# Mutating a minibinder against 2-dehydro-3-deoxyphosphogluconate aldolase

The target is 2-dehydro-3-deoxyphosphogluconate aldolase from Atopobiaceae.

Target sequence: MAATEEDPKKALGLRLAHVGINGGTPENAEKITKQLGTLLGLGTTELAPSYFVDTYIEIMKGAGRGEKGHIGFHVDDIDAAQKWFEDRGFEFNEESRAKFPDGSTHLIYFKDEIGGFSIHLTVDE

Starting binder sequence: MPIPYDKVERIDEKLKSYEEFLEFFKKKFPGMELINETKLKNYYEIIFKYEGKWYDAVGVMVDEMHIFLGQLNYEKWLERR

Modelled complex:
Amino acid sequence: MAATEEDPKKALGLRLAHVGINGGTPENAEKITKQLGTLLGLGTTELAPSYFVDTYIEIMKGAGRGEKGHIGFHVDDIDAAQKWFEDRGFEFNEESRAKFPDGSTHLIYFKDEIGGFSIHLTVDE
Amino acid sequence: MPIPYDKVERIDEKLKSYEEFLEFFKKKFPGMELINETKLKNYYEIIFKYEGKWYDAVGVMVDEMHIFLGQLNYEKWLERR
Repeated sequence: MAATEEDPKKALGLRLAHVGINGGTPENAEKITKQLGTLLGLGTTELAPSYFVDTYIEIMKGAGRGEKGHIGFHVDDIDAAQKWFEDRGFEFNEESRAKFPDGSTHLIYFKDEIGGFSIHLTVDE
Repeated sequence: MPIPYDKVERIDEKLKSYEEFLEFFKKKFPGMELINETKLKNYYEIIFKYEGKWYDAVGVMVDEMHIFLGQLNYEKWLERR
């Protein structure tokens, strides 16, 4: 591949979306969420799988995909971004692909963990 | 911004496996269209369509299963994009 070198921040809109923490249990997840919301002075939201502190931190009610948690990166066009990374030799976990009701991709994880974290692309801001 | 939910409901049922979790929701939502399944160590999740609406159901196994059900407000999410 040409290792040149469009800046992915421009080419893909690549930026940090959120960091995921494995709460392990719903009780512990709620505790962590309250602690972070209080610490940072930010609002919190409950979903079925998790809690969010603002849009920055997701706290899973159980186990997550990564040993230590996960890190999500926003991209503008997830299909184009997936191809961009695949052209550079990186692989995705297709089983992890989450779709919106219209069939479009919401997020997808890279195949390998890095530093104990699972990494995913998402269209979430 | 995660997909907006209308509300998260906690369901008080004694379910002991992914199979029981899935069967409970299939009975509660007869004829549901299963969209996604996730089965991890102590975490189960299904996303399904039922009567024109989308749902996210989660089971977390800690001594017993803790069950959560949310209705996805996909149309509201589309308005924000």

Every structure and every effect on binding described here comes from computation, not from experiment.

## 1. L40Y, N42L and Y43M

As far as binding the target goes, the combination of L40Y, N42L and Y43M is predicted to be neutral. On the binder's second strand, Y40 keeps the leucine's contact with target R65 and adds G64. On the third, the flexible M43 leaves target P49 for M60 and G62. Loop position 42 has no stable contact with either side chain. The mutant seems to trade one packing arrangement for an equivalent one, and the starting sequence remains the working design.

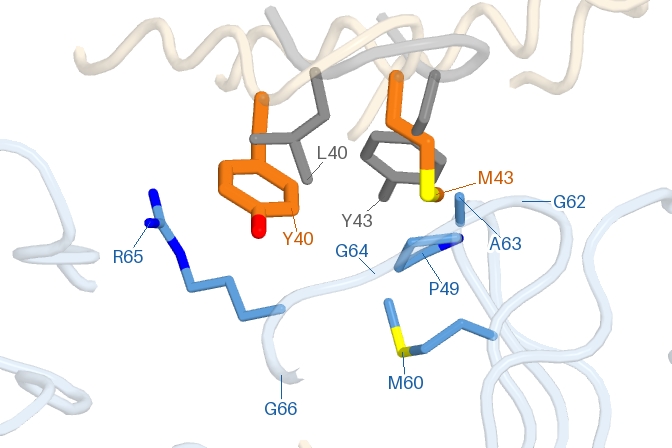
Y43M and L40Y near target P49, M60 and G62 to G66, with old side chains in gray, new ones in orange and target residues in blue. Throughout, dashed lines are the polar contacts of just the one model drawn; a bond that most other predictions lack is treated as absent in the text.

## 2. V60I

V60I modifies the binder's fourth strand, and predicted affinity holds steady. Isoleucine is a branched hydrophobic residue like valine, one carbon larger, and it rests against the same target residue, K61. The extra carbon finds no new partner, while binder V8 loses touch with target A48. The working design keeps valine.

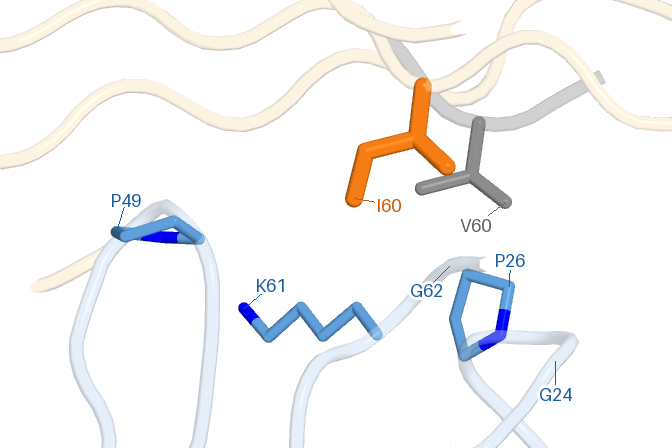
V60I with target G24, P26, P49, K61 and G62.

## 3. I3W, N42F and V58W

Binding is evaluated for I3W, N42F and V58W together, which are predicted to hurt it severely. In the working design, I3 in the binder's opening loop lies against target F100, V58 on the fourth strand meets target A48 and P49, and N42 has no lasting partner. The mutant cannot be placed reliably on the target, so its contacts are unknown. Large aromatic rings may not fit where compact side chains sat, but no single mutation can be blamed. All are discarded.

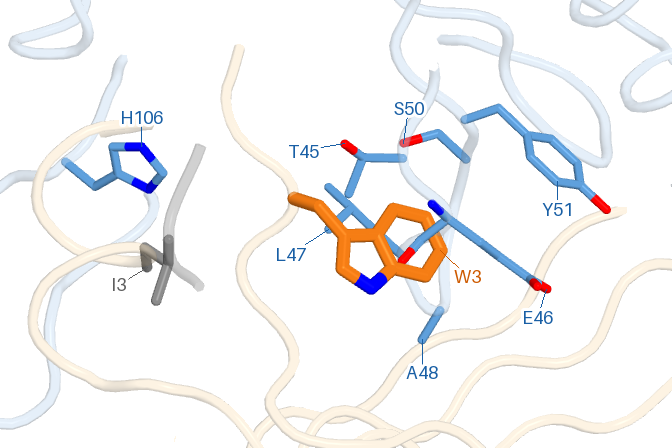
I3W, laid onto the earlier design's pose, with target T45 to A48, S50, Y51 and H106.

## 4. W54I, V60N and F68Y

The expectation is that W54I, V60N and F68Y leave binding about unchanged. On the binder's fourth strand, the smaller I54 still touches target P101, and the polar N60 still touches target K61. On the fifth, Y68 keeps target A48 and K61 but gives up P26. Elsewhere, binder I35 and N36 gain contacts and V62 loses one. These positions appear to tolerate some change in size or polarity, but nothing is carried forward.

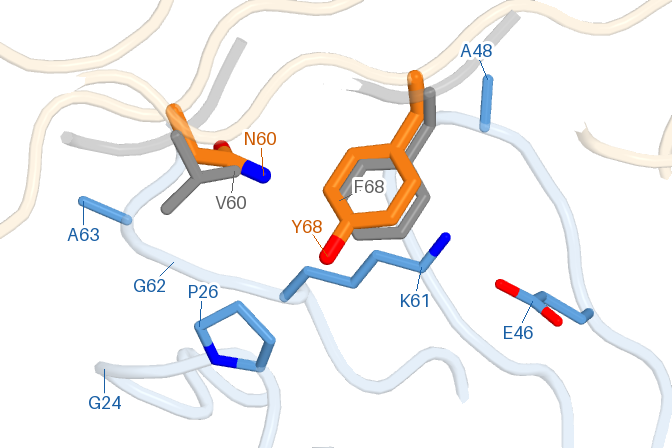
F68Y and V60N with target G24, P26, E46, A48 and K61 to A63.

## 5. L40R, N42K and V62A

For binding to the target, L40R with N42K and V62A is computed to be neutral. Binder R40 still leans on target R65, although this brings two positive charges close together. K42 finds no steady partner, and the shortened loop residue A62 still reaches target T25. Long, flexible side chains can touch while turning their charges toward water, which may explain the tolerance. The working design stays as it is.

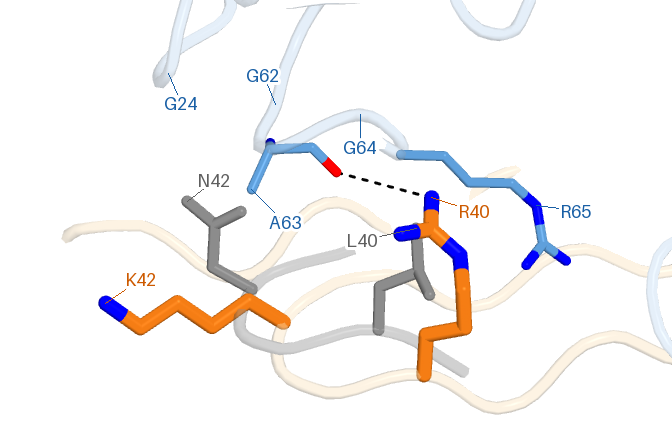
L40R and N42K with target G24 and G62 to R65.

## 6. M1Q

As far as binding goes, M1Q is predicted to be beneficial. At the binder's N-terminus, glutamine sits against target T55 just as methionine does, and W77 in the binder's second helix gains a contact with target D124. A polar amide is a reasonable neighbor for threonine, but the unchanged local contact does not explain the gain. This mutant becomes the working design.

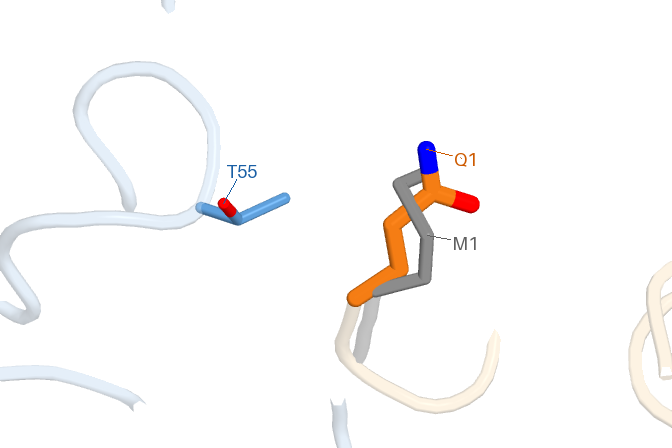
M1Q beside target T55.

## 7. Q1N

Q1N shortens the binder's first side chain, and modelled affinity stays level. Asparagine retains the amide and the contact with target T55. Binder W77 loses its contact with target D124, which suggests that this contact alone does not account for the previous gain. Q1 stays.

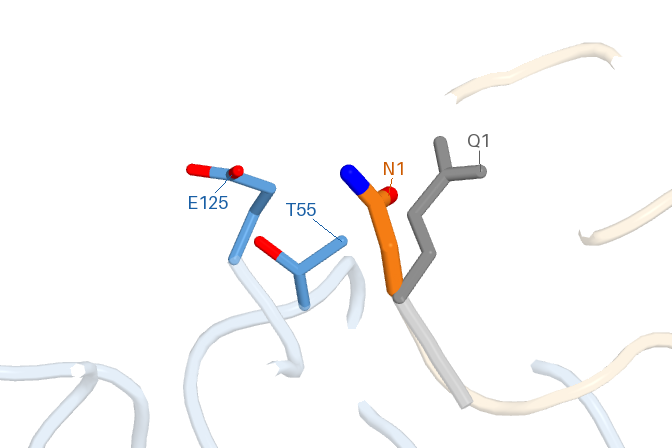
Q1N with target T55 and E125.

## 8. Q1M, V60I and H66E

Binding is evaluated for Q1M, V60I and H66E, which together neither help nor hurt it in the prediction. Binder M1 keeps target T55 and forms a backbone-to-backbone hydrogen bond with target E125. I60 meets target P26, K61 and G62, as valine does in the working design. On the fifth strand, E66 keeps histidine's contact with target P26 but comes near the like-charged E27.

Binder Y74 gains a hydrogen bond to target D102, while binder R10 loses a salt bridge to target E46 and a hydrogen bond to Y51. Gains and losses may cancel, and the working design is unchanged.

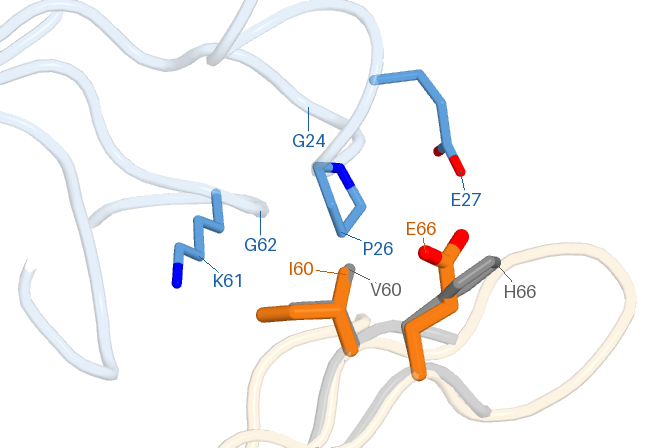
V60I and H66E with target G24, P26, E27, K61 and G62.

## 9. Y43F, V60I and W77F

The expectation is that Y43F, V60I and W77F weaken binding. Binder F43 lacks tyrosine's hydroxyl but still contacts target P49 and M60, and I60 keeps valine's partners. F77, smaller than tryptophan and unable to donate a side-chain hydrogen bond, holds target F100 but no longer reaches D124. V60I has been neutral alone, so suspicion falls on the aromatic changes or the combination. The mutant is set aside.

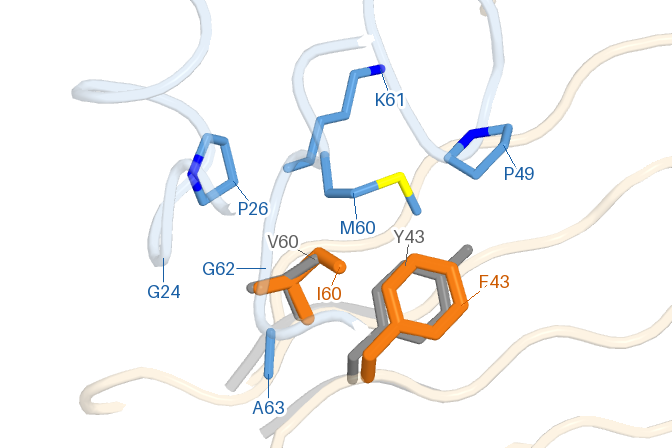
V60I and Y43F with target G24, P26, P49 and M60 to A63.

## 10. H66E

For binding to the target, H66E alone is predicted to be neutral. Glutamate lies against target P26 as histidine does. Binder R10 again loses its links to target E46 and Y51, so these appear dispensable, and binder V8 slips off target A48 while N36 picks up target A98. The working design keeps H66.

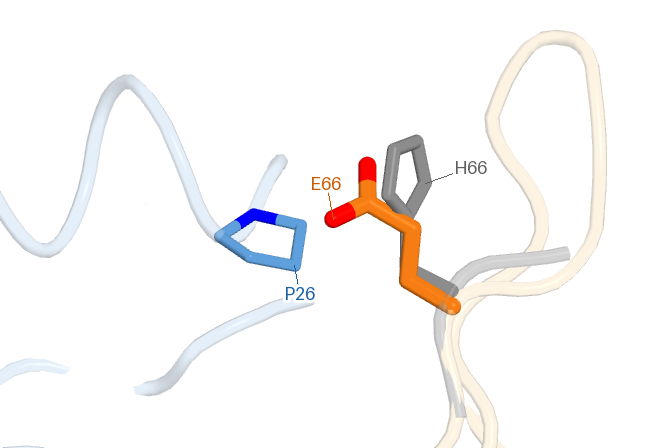
H66E beside target P26.

## 11. P2F, D56N and F68L

As far as binding goes, the set of P2F, D56N and F68L is predicted to be strongly detrimental. Binder F2 keeps target L47 and F52 and adds T45, but the loop loses proline's rigidity. On the fourth strand, N56 only grazes target A48 and P49, whereas aspartate sits firmly against A48. L68 retains target A48 but lets go of P26 and K61.

Binder V8 also loses target E46 and L47, and I3 loses target H106. New hydrogen bonds from binder Y5 and Y74 evidently do not compensate. Looser packing is a plausible cause, though no mutation is isolated, and none is kept.

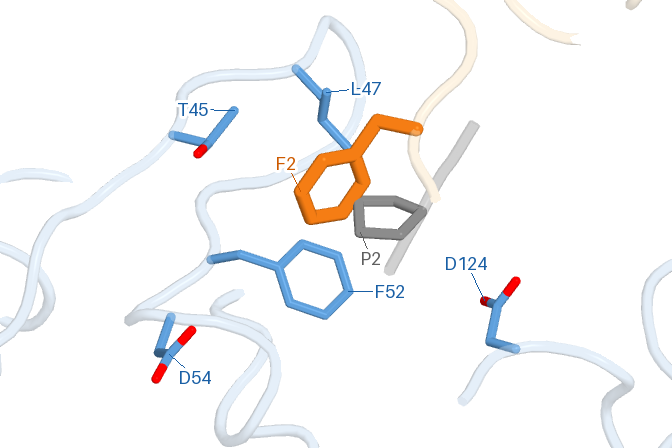
P2F with target T45, L47, F52, D54 and D124.

## 12. W54R

W54R puts a charge on the binder's fourth strand, and predicted affinity holds steady. Arginine touches target P101 as tryptophan does, and binder W77 gains a hydrogen bond to target D124. Together with the earlier isoleucine, this suggests that the proline needs only some hydrocarbon surface here, aromatic or not. W54 remains.

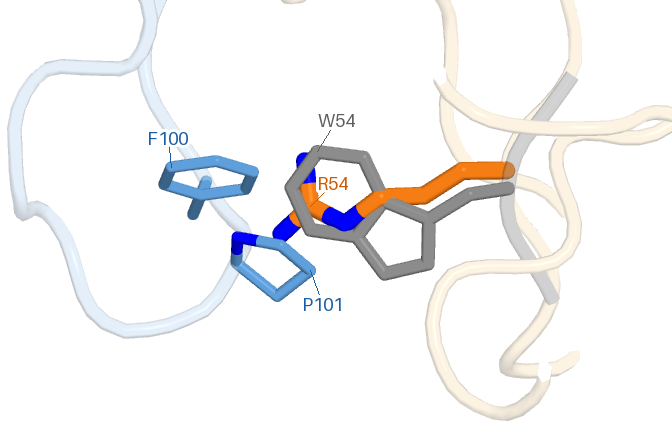
W54R with target F100 and P101.

## 13. N42E

Binding is evaluated for N42E, which is predicted to hurt it. In the current working design, binder N42 hydrogen-bonds to the backbone of target G24 and A63. Glutamate, longer and lacking a side-chain donor, merely brushes A63. Binder R10 swaps target E46 and Y51 for E27, and I3 loses target H106.

Leucine and lysine were tolerated in combinations when N42 had no stable contact. The cost may therefore reflect the negative charge, or bonds that matter only in this version of the binder. N42 is retained.

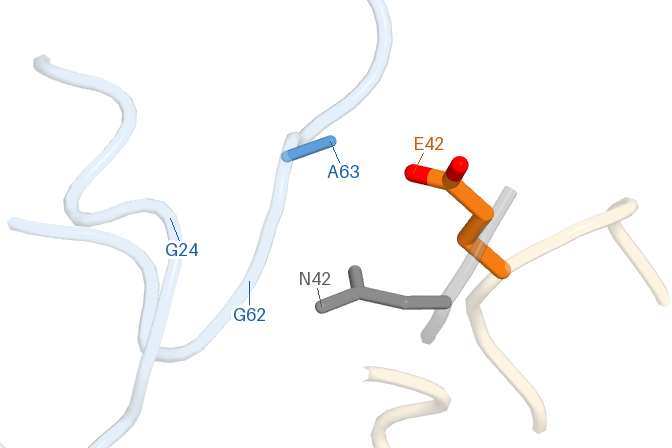
N42E with target G24, G62 and A63.

## 14. Q1M, H66E and L72P

The expectation is that Q1M, H66E and L72P strengthen binding. Binder M1 keeps target T55 and again makes the backbone hydrogen bond to E125, while E66 stays on target P26. Position 72, on the fifth strand, has no stable target contact as leucine or proline. Binder P2 loses target L47, and R10 loses target E46 and Y51.

Q1M and H66E brought no predicted gain alongside V60I, so L72P may contribute, perhaps by restricting the backbone before the second helix. It is not tested alone, however, and the contacts do not settle the matter. All three mutations enter the working design.

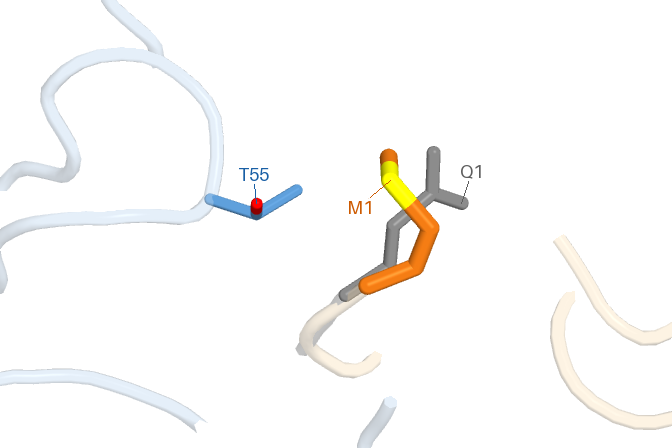
Q1M beside target T55.

## 15. W77F

For binding to the target, W77F is computed to be neutral. Binder W77 now contacts target F100 and V123 and hydrogen-bonds to D124. Phenylalanine gives up V123 and the hydrogen bond but touches F100 and D124, and binder L78 joins it against F100. This hints that the loss in mutant 9 involves Y43F or the combination, although the background differs. W77 stays.

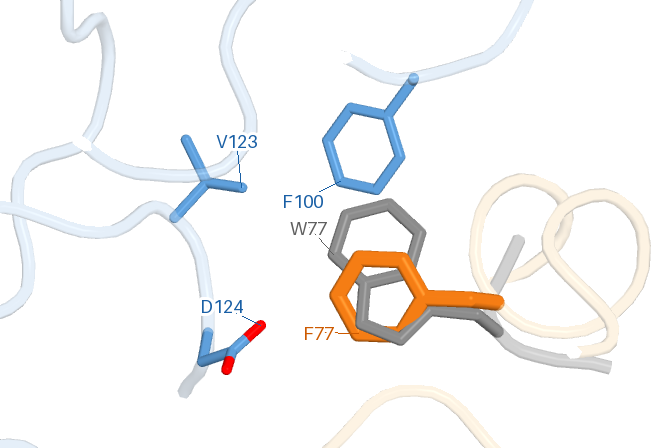
W77F with target F100, V123 and D124.

## 16. E66F

As far as binding goes, E66F is predicted to be detrimental. Binder F66 still meets target P26, and F68 gains target A48. However, the binder's L40 loses target G64, its K41 loses target A63, and its N42 loses the hydrogen bond to target G24. Since polar histidine and glutamate both serve at position 66, the bulky hydrophobic ring may be shifting this edge of the interface. E66 is kept.

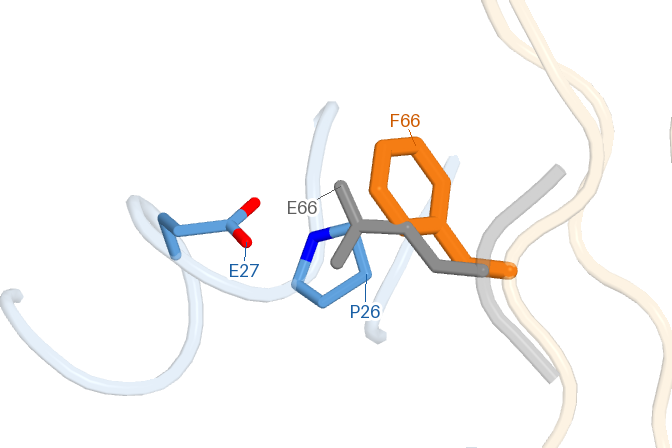
E66F with target P26 and E27.

## The resulting design

Mutant 14 is the best design overall and is predicted to bind far better than the starting sequence, with a confidently modelled interface. Because position 1 returns to methionine, it differs from the start only by H66E and L72P.

Final binder sequence: MPIPYDKVERIDEKLKSYEEFLEFFKKKFPGMELINETKLKNYYEIIFKYEGKWYDAVGVMVDEMEIFLGQPNYEKWLERR

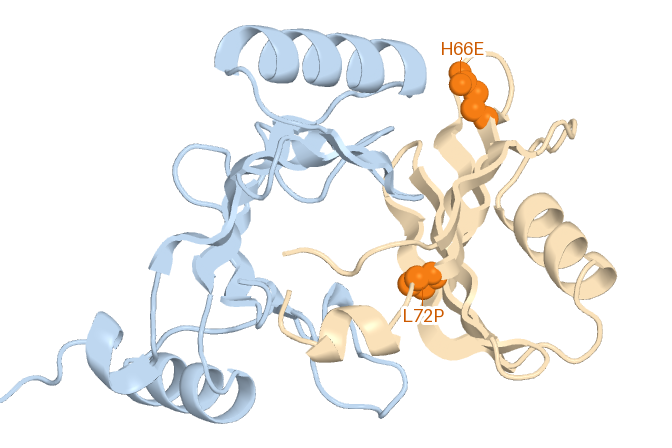
The final complex, with the target in pale blue, the binder in pale orange and the side chains that differ from the start as orange spheres.

## What this target wants from a binder

The predictions favor close, largely nonpolar packing on the target's E46 to P49 stretch, supplied by binder Y5, V8, Y43, D56 and V58, with P2 against target F52. Binder V60 and an aromatic residue at 68 cover target K61. Target F100 and P101 are met by binder I3, W54, Y74 and W77, where position 54 also accepts isoleucine or arginine and position 77 can accept phenylalanine.

Around this packing, the models favor asparagine at binder position 42 for the backbone of target G24 and A63, and a polar side chain at 66 beside target P26. The best design also has K41 in a salt bridge with target E67, M1 hydrogen-bonded to the backbone of target E125, and proline at 72, though their individual contributions are unknown.

The predictions argue against glutamate at binder position 42 and phenylalanine at 66. They also disfavor three combinations whose members cannot be blamed separately: large aromatics at 3, 42 and 58; P2F with D56N and F68L; and, less severely, Y43F with V60I and W77F.